# Designing a minibinder against a bacterial mRNA interferase

Our target is a bacterial mRNA interferase.

Target sequence: MVFQNKYIPRRGEIWLGDFCPSIGSEIKEQHPALIVSVDELNESPWGLIVVCPITTFRKDKLFRLHVLVVPPEGGIKQNSIIRCDQIKSVSVQRFSKRWGSVDDNTMRKVDYILRRILNL

Starting binder: SEFDDLTDAEFYESPEAIENLYARLYQVFMNLVVEHGLSLKEMDEFFEINKKKIDELGKFIKKAKKEGKSREVVEEKLEELKEEVREEARKMKQ

Computed backbone of the complex, before any changes:
């Protein structure tokens, strides 16, 4: 059955996604992700969007390329980190539920880090 | 704060409230990275220097709990550490 989402993911939104690890083996892993691609791309029929995965904050695993987001921002359930160093292109079909949007300050931090990583 | 209604005892026994202190200190790191325009190399140095303050906060919380200190004492320490982080950012750009 072909996925059809009536709501298009937009830049700055956090969505719950379903990610498969590799070819030939399916270990489904659900986690939220922040949409970082521009909305012109997100709305296109190609169905590819660019995201940063989100995982749980852990004080013993601090890393300079991770941006903190805390409840209730973006619909986040617990203190979490946006993993800018793991930016990736994925099918929009992986996403099923919008959690919310992050504020402009969070997007500015993410943008700053991504520009440093990508030399832009 | 979402934890403001806790008694001192509830505060010290809430893993979420304690984790929130670390998250609040860490948030200052990234805010300052952006505000001061740190390069990747400067970020490495900045995080190396200041991650010790996460450890210092942890030791302080443990001691304050053992000594029966109020939550306000821990909050004051957190603000002190935040200011130290701000000072480190300023020093890096002089």
């Amino acid at each position: 059955m072909v996925f059809q989402n009536k709501y298009i993911p937009r830049r700055g939104e956090i969505w719950l996604g379903d990610f498969c690890p590799s070819i030939g083996s399916e270990i489904k892993e659900q986690h939220p992700a922040l949409i970082v691609s521009v909305d012109e791309l997100n709305e296109s029929p190609w169905g590819l969007i660019v995201v940063c995965p989100i995982t749980t904050f852990r004080k013993d695993k601090l890393f300079r390329l991770h941006v903190l987001v805390v409840p209730p921002e973006g619909g986040i359930k617990q203190n979490s980190i946006i993993r800018c160093d793991q930016i990736k292109s994925v099918s929009v079909q992986r996403f099923s539920k919008r959690w919310g949007s992050v504020d402009d300050n969070t997007m500015r931090k993410v943008d700053y880090i991504l520009r440093r990583i990508l030399n832009l | 704060s979402e934890f403001d209604d806790l008694t001192d005892a509830e505060f010290y026994e809430s893993p979420e409230a304690i984790e929130n202190l670390y998250a609040r200190l860490y948030q200052v790191f990234m805010n300052l990275v952006v505000e001061h325009g740190l390069s990747l190399k400067e970020m490495d140095e900045f995080f190396e220097i200041n991650k010790k303050k996460i450890d210092e906060l942890g030791k302080f919380i443990k001691k304050a709990k053992k000594e029966g200190k109020s939550r306000e004492v821990v909050e004051e320490k957190l603000e002190e550490l935040k200011e130290e982080v701000r000072e480190e950012a300023r020093k890096m750009k002089q």

Every structure and outcome here is a computed prediction, and nothing has been measured in an assay.

## The binder's second helix and its neighbours

We begin with Y22V+A23M, which is predicted to weaken binding. The binder's Tyr22 lies against target Phe57 and Lys59, and the shorter valine keeps no lasting hold on either. Met23 reaches beyond alanine's partners, target Phe57 and Leu68, to Val70 and Asn79, but that apparently does not compensate.

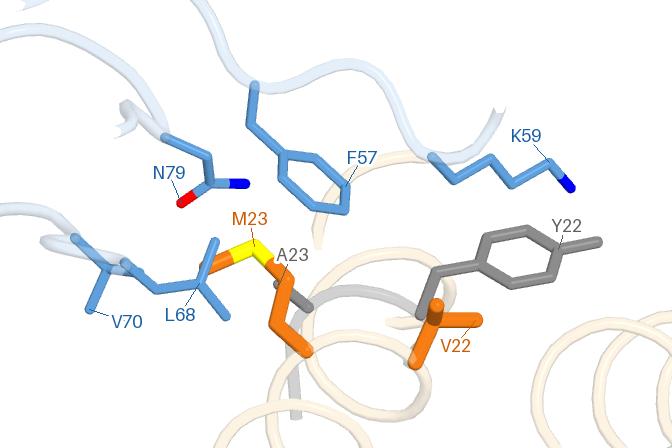
Y22V+A23M is shown near target Phe57, Lys59 and Leu68, with old side chains gray, new ones orange and target residues blue. Only one of the repeated predictions is pictured each time, with dashes for its possible hydrogen bonds; the text goes by what most predictions agree on, which may be fewer bonds.

The predicted affinity conferred by Q27L+M30G+D44Y trails the baseline's by a wide margin. Originally, binder Gln27 hydrogen-bonds to target Lys109, Met30 rests on Lys109 and Ile113, and Asp44 forms a salt bridge with Arg64. With all of that removed, the binder settles into another pose, its Leu27 now near target Val36 and Val50.

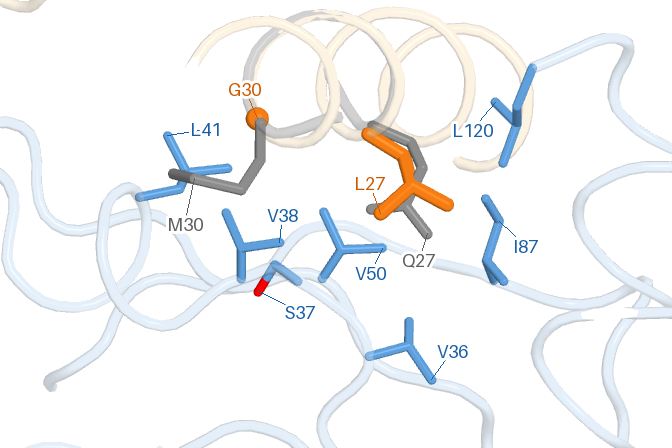
Q27L+M30G is shown near target Val36, Val38, Leu41 and Val50, with the old binder overlaid on the new pose.

The binder bearing E19L+Y26R+L38I is expected to stick less well than the baseline. Binder Leu19 still meets target Phe57, and Ile38 keeps the backbone hydrogen bond to Tyr112. Arg26 preserves tyrosine's bonds to the target backbone at Phe63 and His66 but lets go of Leu62 and Leu68, so the missing ring is a plausible cost.

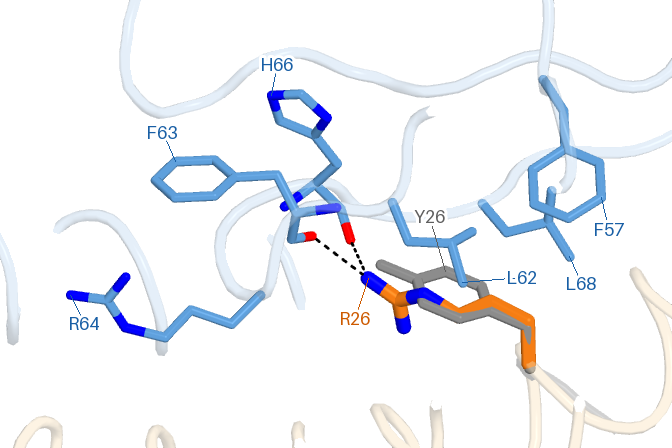
Y26R is shown among target Phe57, Leu62, Phe63, His66 and Leu68.

## Around the target's Phe57-to-Leu68 stretch

The model suggests that F47D+I54Q leaves affinity lower than before. Both mutations make hydrophobic positions on the binder's third helix polar. Asp47 stays by target Arg64 but loses Phe63, while Gln54 keeps Leu62 and loses Lys59. This surface probably prefers nonpolar cover.

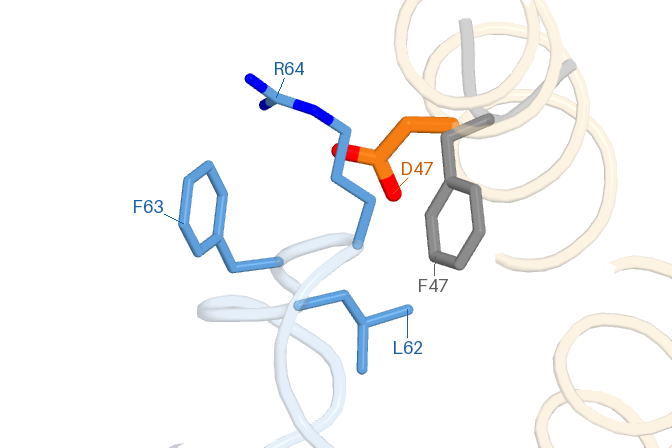
F47D is shown beside target Leu62, Phe63 and Arg64.

A23F+V34F+F47L sharply weakens predicted binding. Binder Phe23 extends to target Val70 and Asn79, Phe34 adds Ile113, and Leu47 trades Arg64 for Leu62. Meanwhile, binder Tyr26 and Gln27 lose their hydrogen bonds to target His66 and Lys109. Perhaps the new rings nudge the helix out of place.

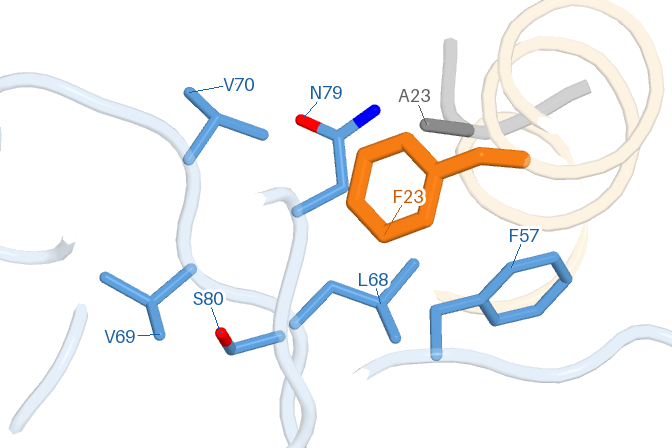
A23F is shown near target Phe57, Leu68, Val70 and Asn79.

The computed affinity conferred by E19H+A23P+M43K falls far below the baseline's. No reliable pose emerges, so we can only reason from the old contacts. Proline may disrupt the binder's helix where it faces target Phe57 and Leu68, and lysine brings positive charge to where Met43 touched target Arg64, Tyr112 and Ile113.

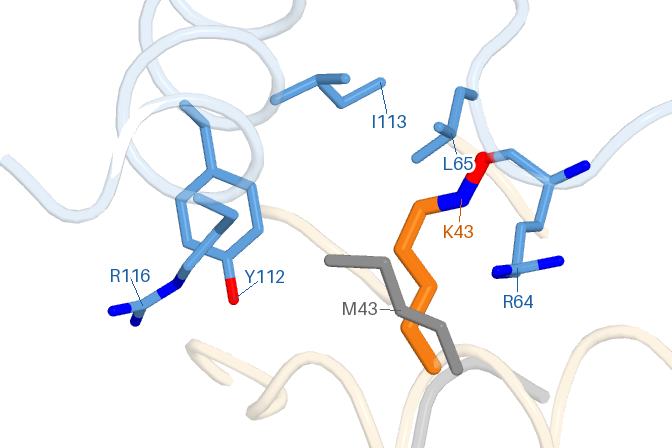
M43K is shown with target Arg64, Tyr112, Ile113 and Arg116.

The binder bearing E19R+Y22W+V34I is predicted to hold on much less well than the baseline. Binder Arg19 only grazes target Phe57, but Trp22 and Ile34 keep their predecessors' partners. Elsewhere, binder Gln27 loses its bond to target Lys109 and Met43 leaves Tyr112. These modest shifts do not readily explain so large a drop.

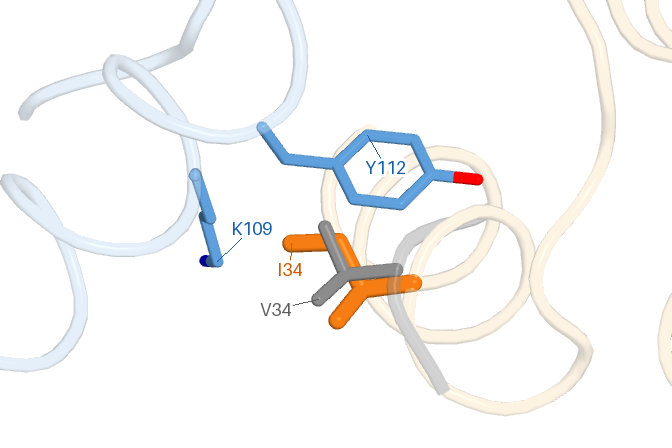
V34I is shown against target Lys109 and Tyr112.

For G37A+F47M, the model suggests lower affinity than before. Ala37, in the binder's loop, retains the backbone bond to target Tyr112, and Met47 adds Leu62 to Phe63 and Arg64. However, binder Gln27 and Met30 both leave target Lys109. Losing the flexible glycine or the flat ring could be responsible.

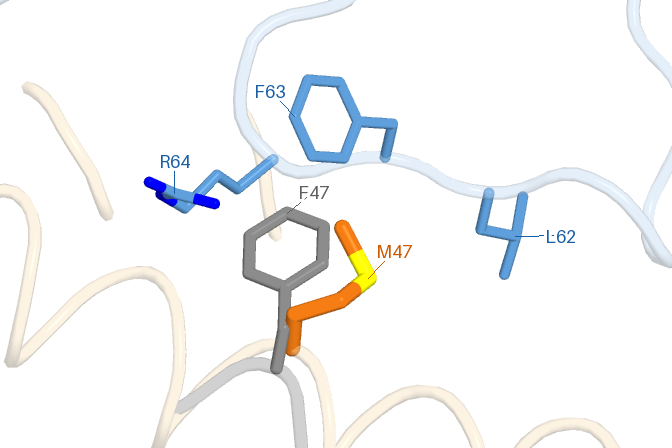
F47M is shown beside target Leu62, Phe63 and Arg64.

## The target's helix and the adjoining strand

V33R+V34L+L40M has essentially no effect on predicted binding. Binder Arg33 leaves target Tyr112 to touch Ile113 and hydrogen-bond to the backbone of Arg64 and His66. Leu34 adds target Arg108, and Met40 adds Leu65. Losses at target Phe57 and Lys109 may offset these gains, and we keep the starting design.

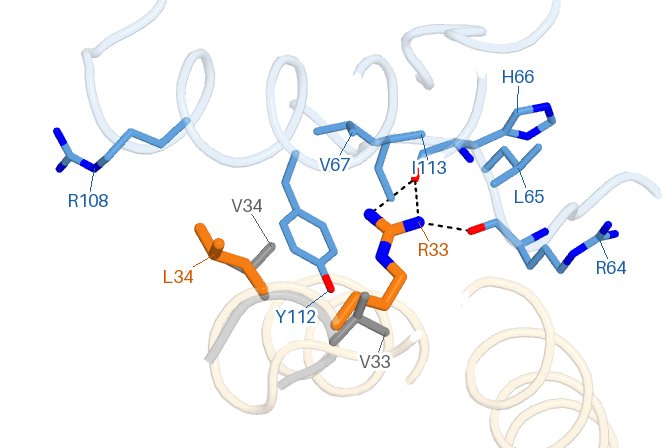
V33R+V34L is shown near target Arg64, His66, Arg108, Tyr112 and Ile113.

The modelled affinity conferred by A23Y+M43F lags far behind the baseline's. Again, there is no trustworthy pose. Binder Ala23 sat against target Phe57 and Leu68, and Met43 between Arg64 and the target's helix, so rigid rings may simply not fit.

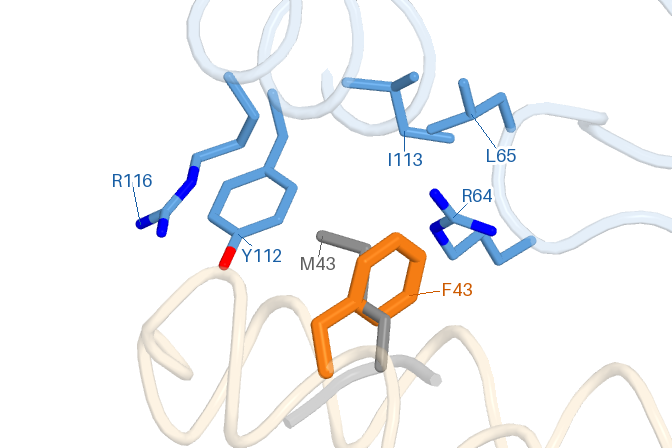
M43F is shown with target Arg64, Tyr112, Ile113 and Arg116.

The binder bearing Y26W+Q27M+M30K should, by prediction, stick far worse than the baseline. Binder Trp26 packs broadly but loses tyrosine's hydrogen bonds, and Met27 cannot keep the bond to target Lys109. Lys30 does reach the target backbone at Arg64 and His66, but it leaves Ile113 and puts positive charge beside Lys109, which is probably unfavorable.

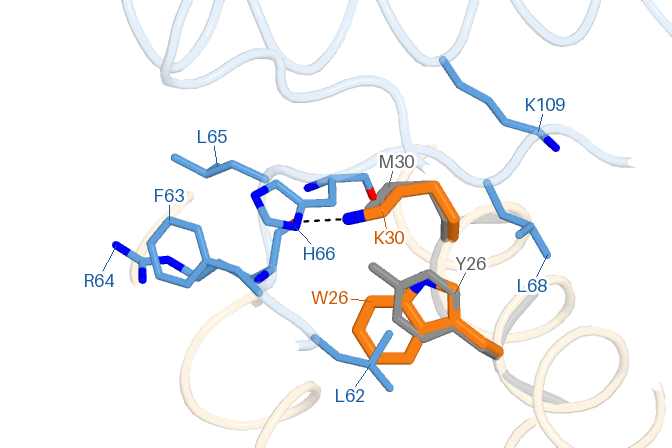
Y26W+M30K is shown near target Leu62, Phe63, Arg64, His66 and Lys109.

## The rim at target Asn79 and the patch around Phe57

The model suggests that E2R+F46L leaves affinity higher than before, and this variant becomes our baseline. Binder Glu2 had no stable partner, whereas the longer Arg2 lies on target Pro71 and hydrogen-bonds to Asn79, which binder Asn20 now engages too. Position 46 makes no lasting target contact with either side chain. Arginine is thus the likelier contributor, although we never see it introduced alone. Notice that the bond from binder Gln27 to target Lys109 disappears here too, so it seems dispensable.

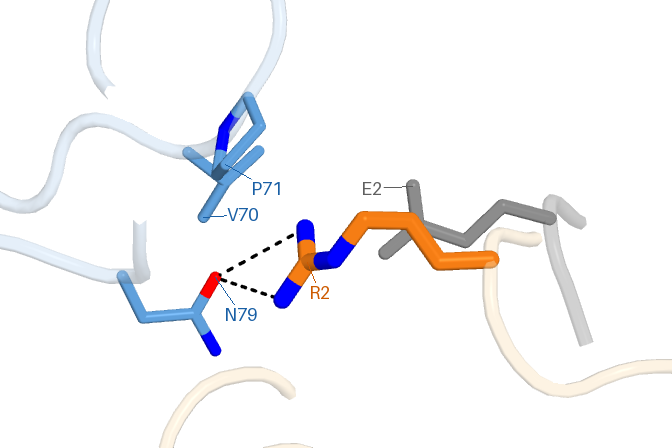
E2R is shown beside target Val70, Pro71 and Asn79.

Y22W+N31L+V34F greatly weakens binding in the model. Binder Trp22 still covers target Phe57 and Lys59, but Leu31 gives up asparagine's hydrogen bond to Lys109, and Phe34 moves from Lys109 and Tyr112 to Arg108. A looser grip on the target's helix is a likely cause, though tryptophan may share the blame.

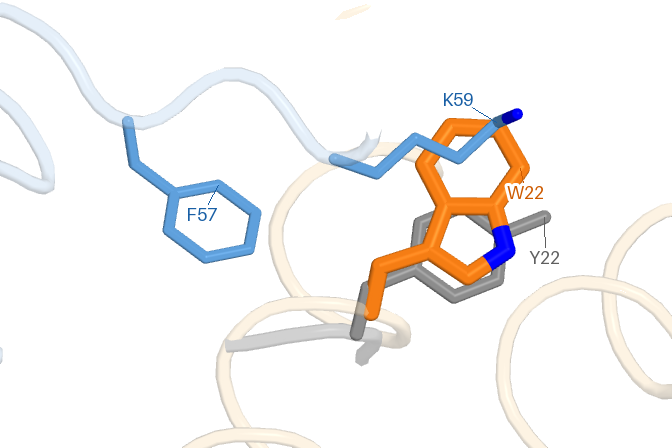
Y22W is shown against target Phe57 and Lys59.

The predicted affinity conferred by Y26F+I54L is below the baseline's. Without the hydroxyl, binder Phe26 cannot bond to the target backbone at Phe63 and His66, though its ring touches Phe57, Leu62, His66 and Leu68. Leu54 only brushes target Lys59, where isoleucine was seated. Binder Arg2 and Asn20 also release target Asn79, so there are several possible causes.

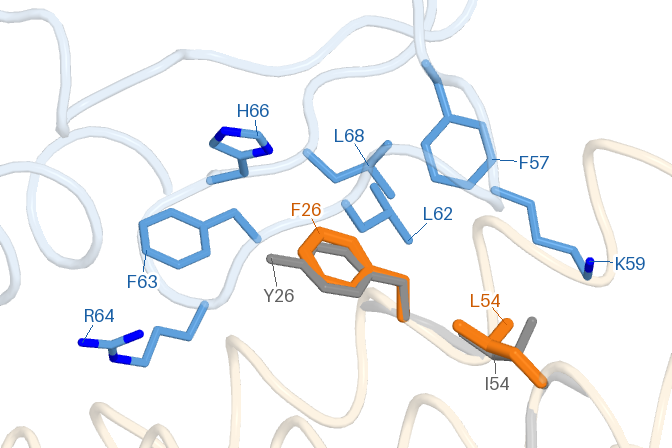
Y26F+I54L is shown near target Phe57, Lys59, Leu62, His66 and Leu68.

The binder bearing R2Q+E19M+D44S is expected to cling less tightly than the baseline. Binder Gln2 loses target Pro71 and Asn79, and Met19 exchanges a hydrogen bond to the Lys59 backbone for packing on Phe57 and Lys59. Ser44 still hydrogen-bonds to target Arg64, but a neutral side chain cannot form the salt bridge. Each of these losses could matter.

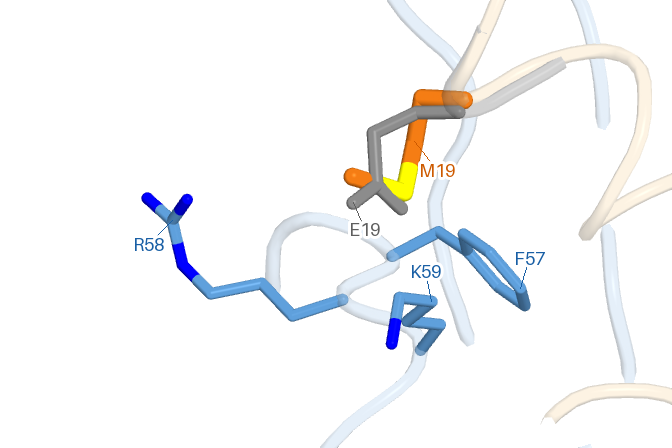
E19M is shown beside target Phe57, Arg58 and Lys59.

## Along target His66 to Leu68 and its flanks

With N20S+Q27L+L40G, the model puts affinity lower than before. Binder Leu27 rests on target Leu68 just as glutamine did, but the shortened Ser20 and Gly40 hardly reach target Asn79 and Arg116, respectively. Binder Arg2 loses its bond to Asn79 as well, which suggests that the interface loosens at both ends.

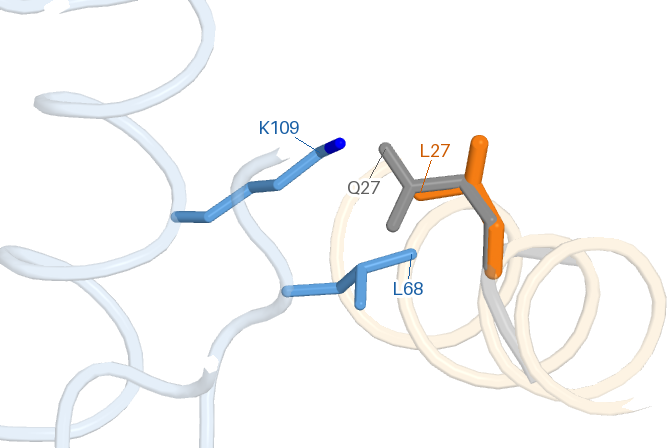
Q27L is shown near target Leu68 and Lys109.

P15D+Y26F+M30N improves predicted binding, and we carry all three mutations forward. Binder position 15 has no regular target contact before or after. Phe26 again trades hydrogen bonds for wider packing, while Asn30 gives up methionine's contacts with target Lys109 and Ile113, keeps Val67, and bonds to the backbone of His66 and Leu68.

Why does Y26F fare differently this time? Asparagine's amide can both donate and accept hydrogen bonds, which suits an exposed strand edge, so it may take over the hydroxyl's job without adding lysine's charge. That remains an inference, because the mutations arrive together.

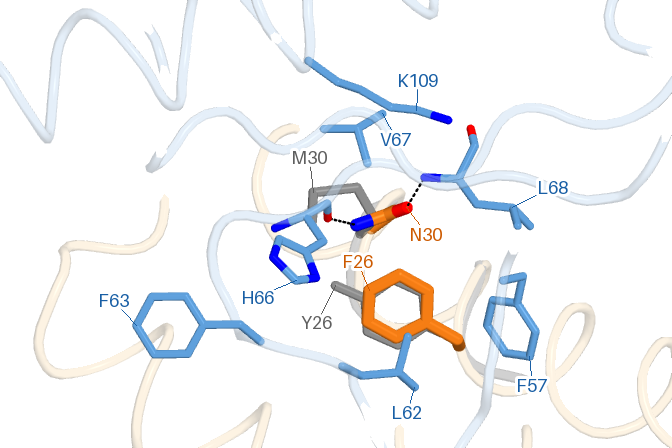
Y26F+M30N is shown near target Phe57, Leu62, His66, Val67 and Leu68.

The computed affinity conferred by Q27M+F47Y roughly equals the baseline's, so we adopt neither mutation. Binder Met27 keeps the contact with target Leu68. Tyr47 preserves the ring's packing on target Leu62, Phe63 and Arg64 and adds a hydrogen bond to the Leu62 backbone, with no evident net gain.

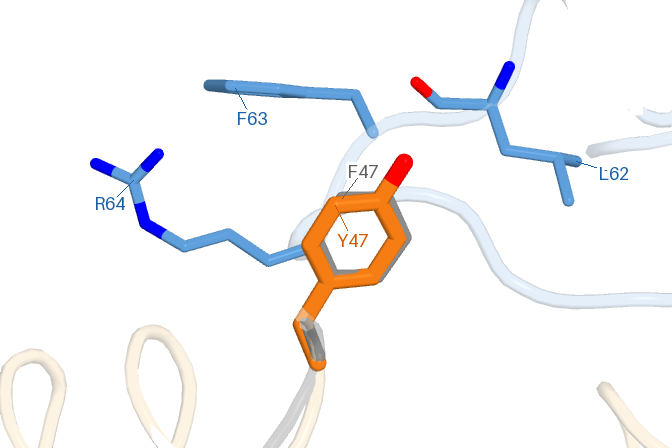
F47Y is shown beside target Leu62, Phe63 and Arg64.

## What the target wants

Our best design carries E2R+P15D+Y26F+M30N+F46L. It is predicted to bind far better than the starting design, with a confidently modelled interface.

Final binder: SRFDDLTDAEFYESDEAIENLYARLFQVFNNLVVEHGLSLKEMDELFEINKKKIDELGKFIKKAKKEGKSREVVEEKLEELKEEVREEARKMKQ

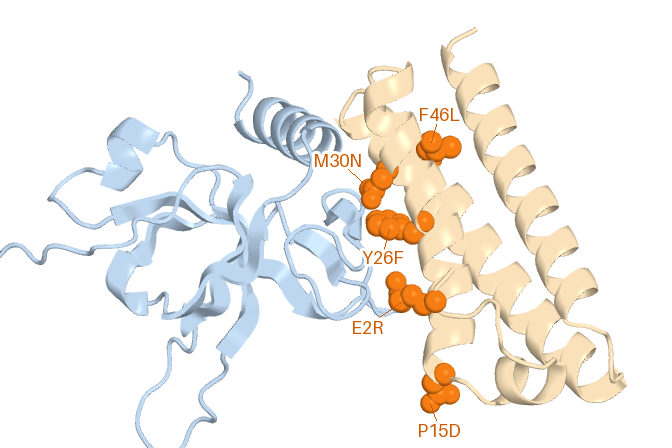
The final complex is shown with the target pale blue, the binder pale orange and side chains that differ from the start as orange spheres.

The predictions favor an aromatic core: binder Tyr22 and Phe26 around target Phe57, and phenylalanine or tyrosine at binder position 47 against Leu62, Phe63 and Arg64. Binder Ala23 is best kept small, with Ile54 retained beside target Lys59. They also favor a neutral hydrogen-bonding partner for the target backbone near His66, supplied by either Tyr26 or Asn30 of the binder.

Around that core, the preferred arrangement has binder Arg2 and Asn20 reaching target Asn79, Asn31 bonding to Lys109, and Asp44 pairing with Arg64. Aliphatic side chains suit binder positions 34, 40 and 43, while the backbone of binder Gly37 and Leu38 holds target Tyr112.

The model disfavors variants with bulk or proline at binder position 23, tryptophan at 22 or 26, phenylalanine at 34, glycine or lysine at 30, lysine or phenylalanine at 43, or no ring at 47. Since every variant combines mutations, these are tendencies, and extra contacts alone do not guarantee stronger predicted binding.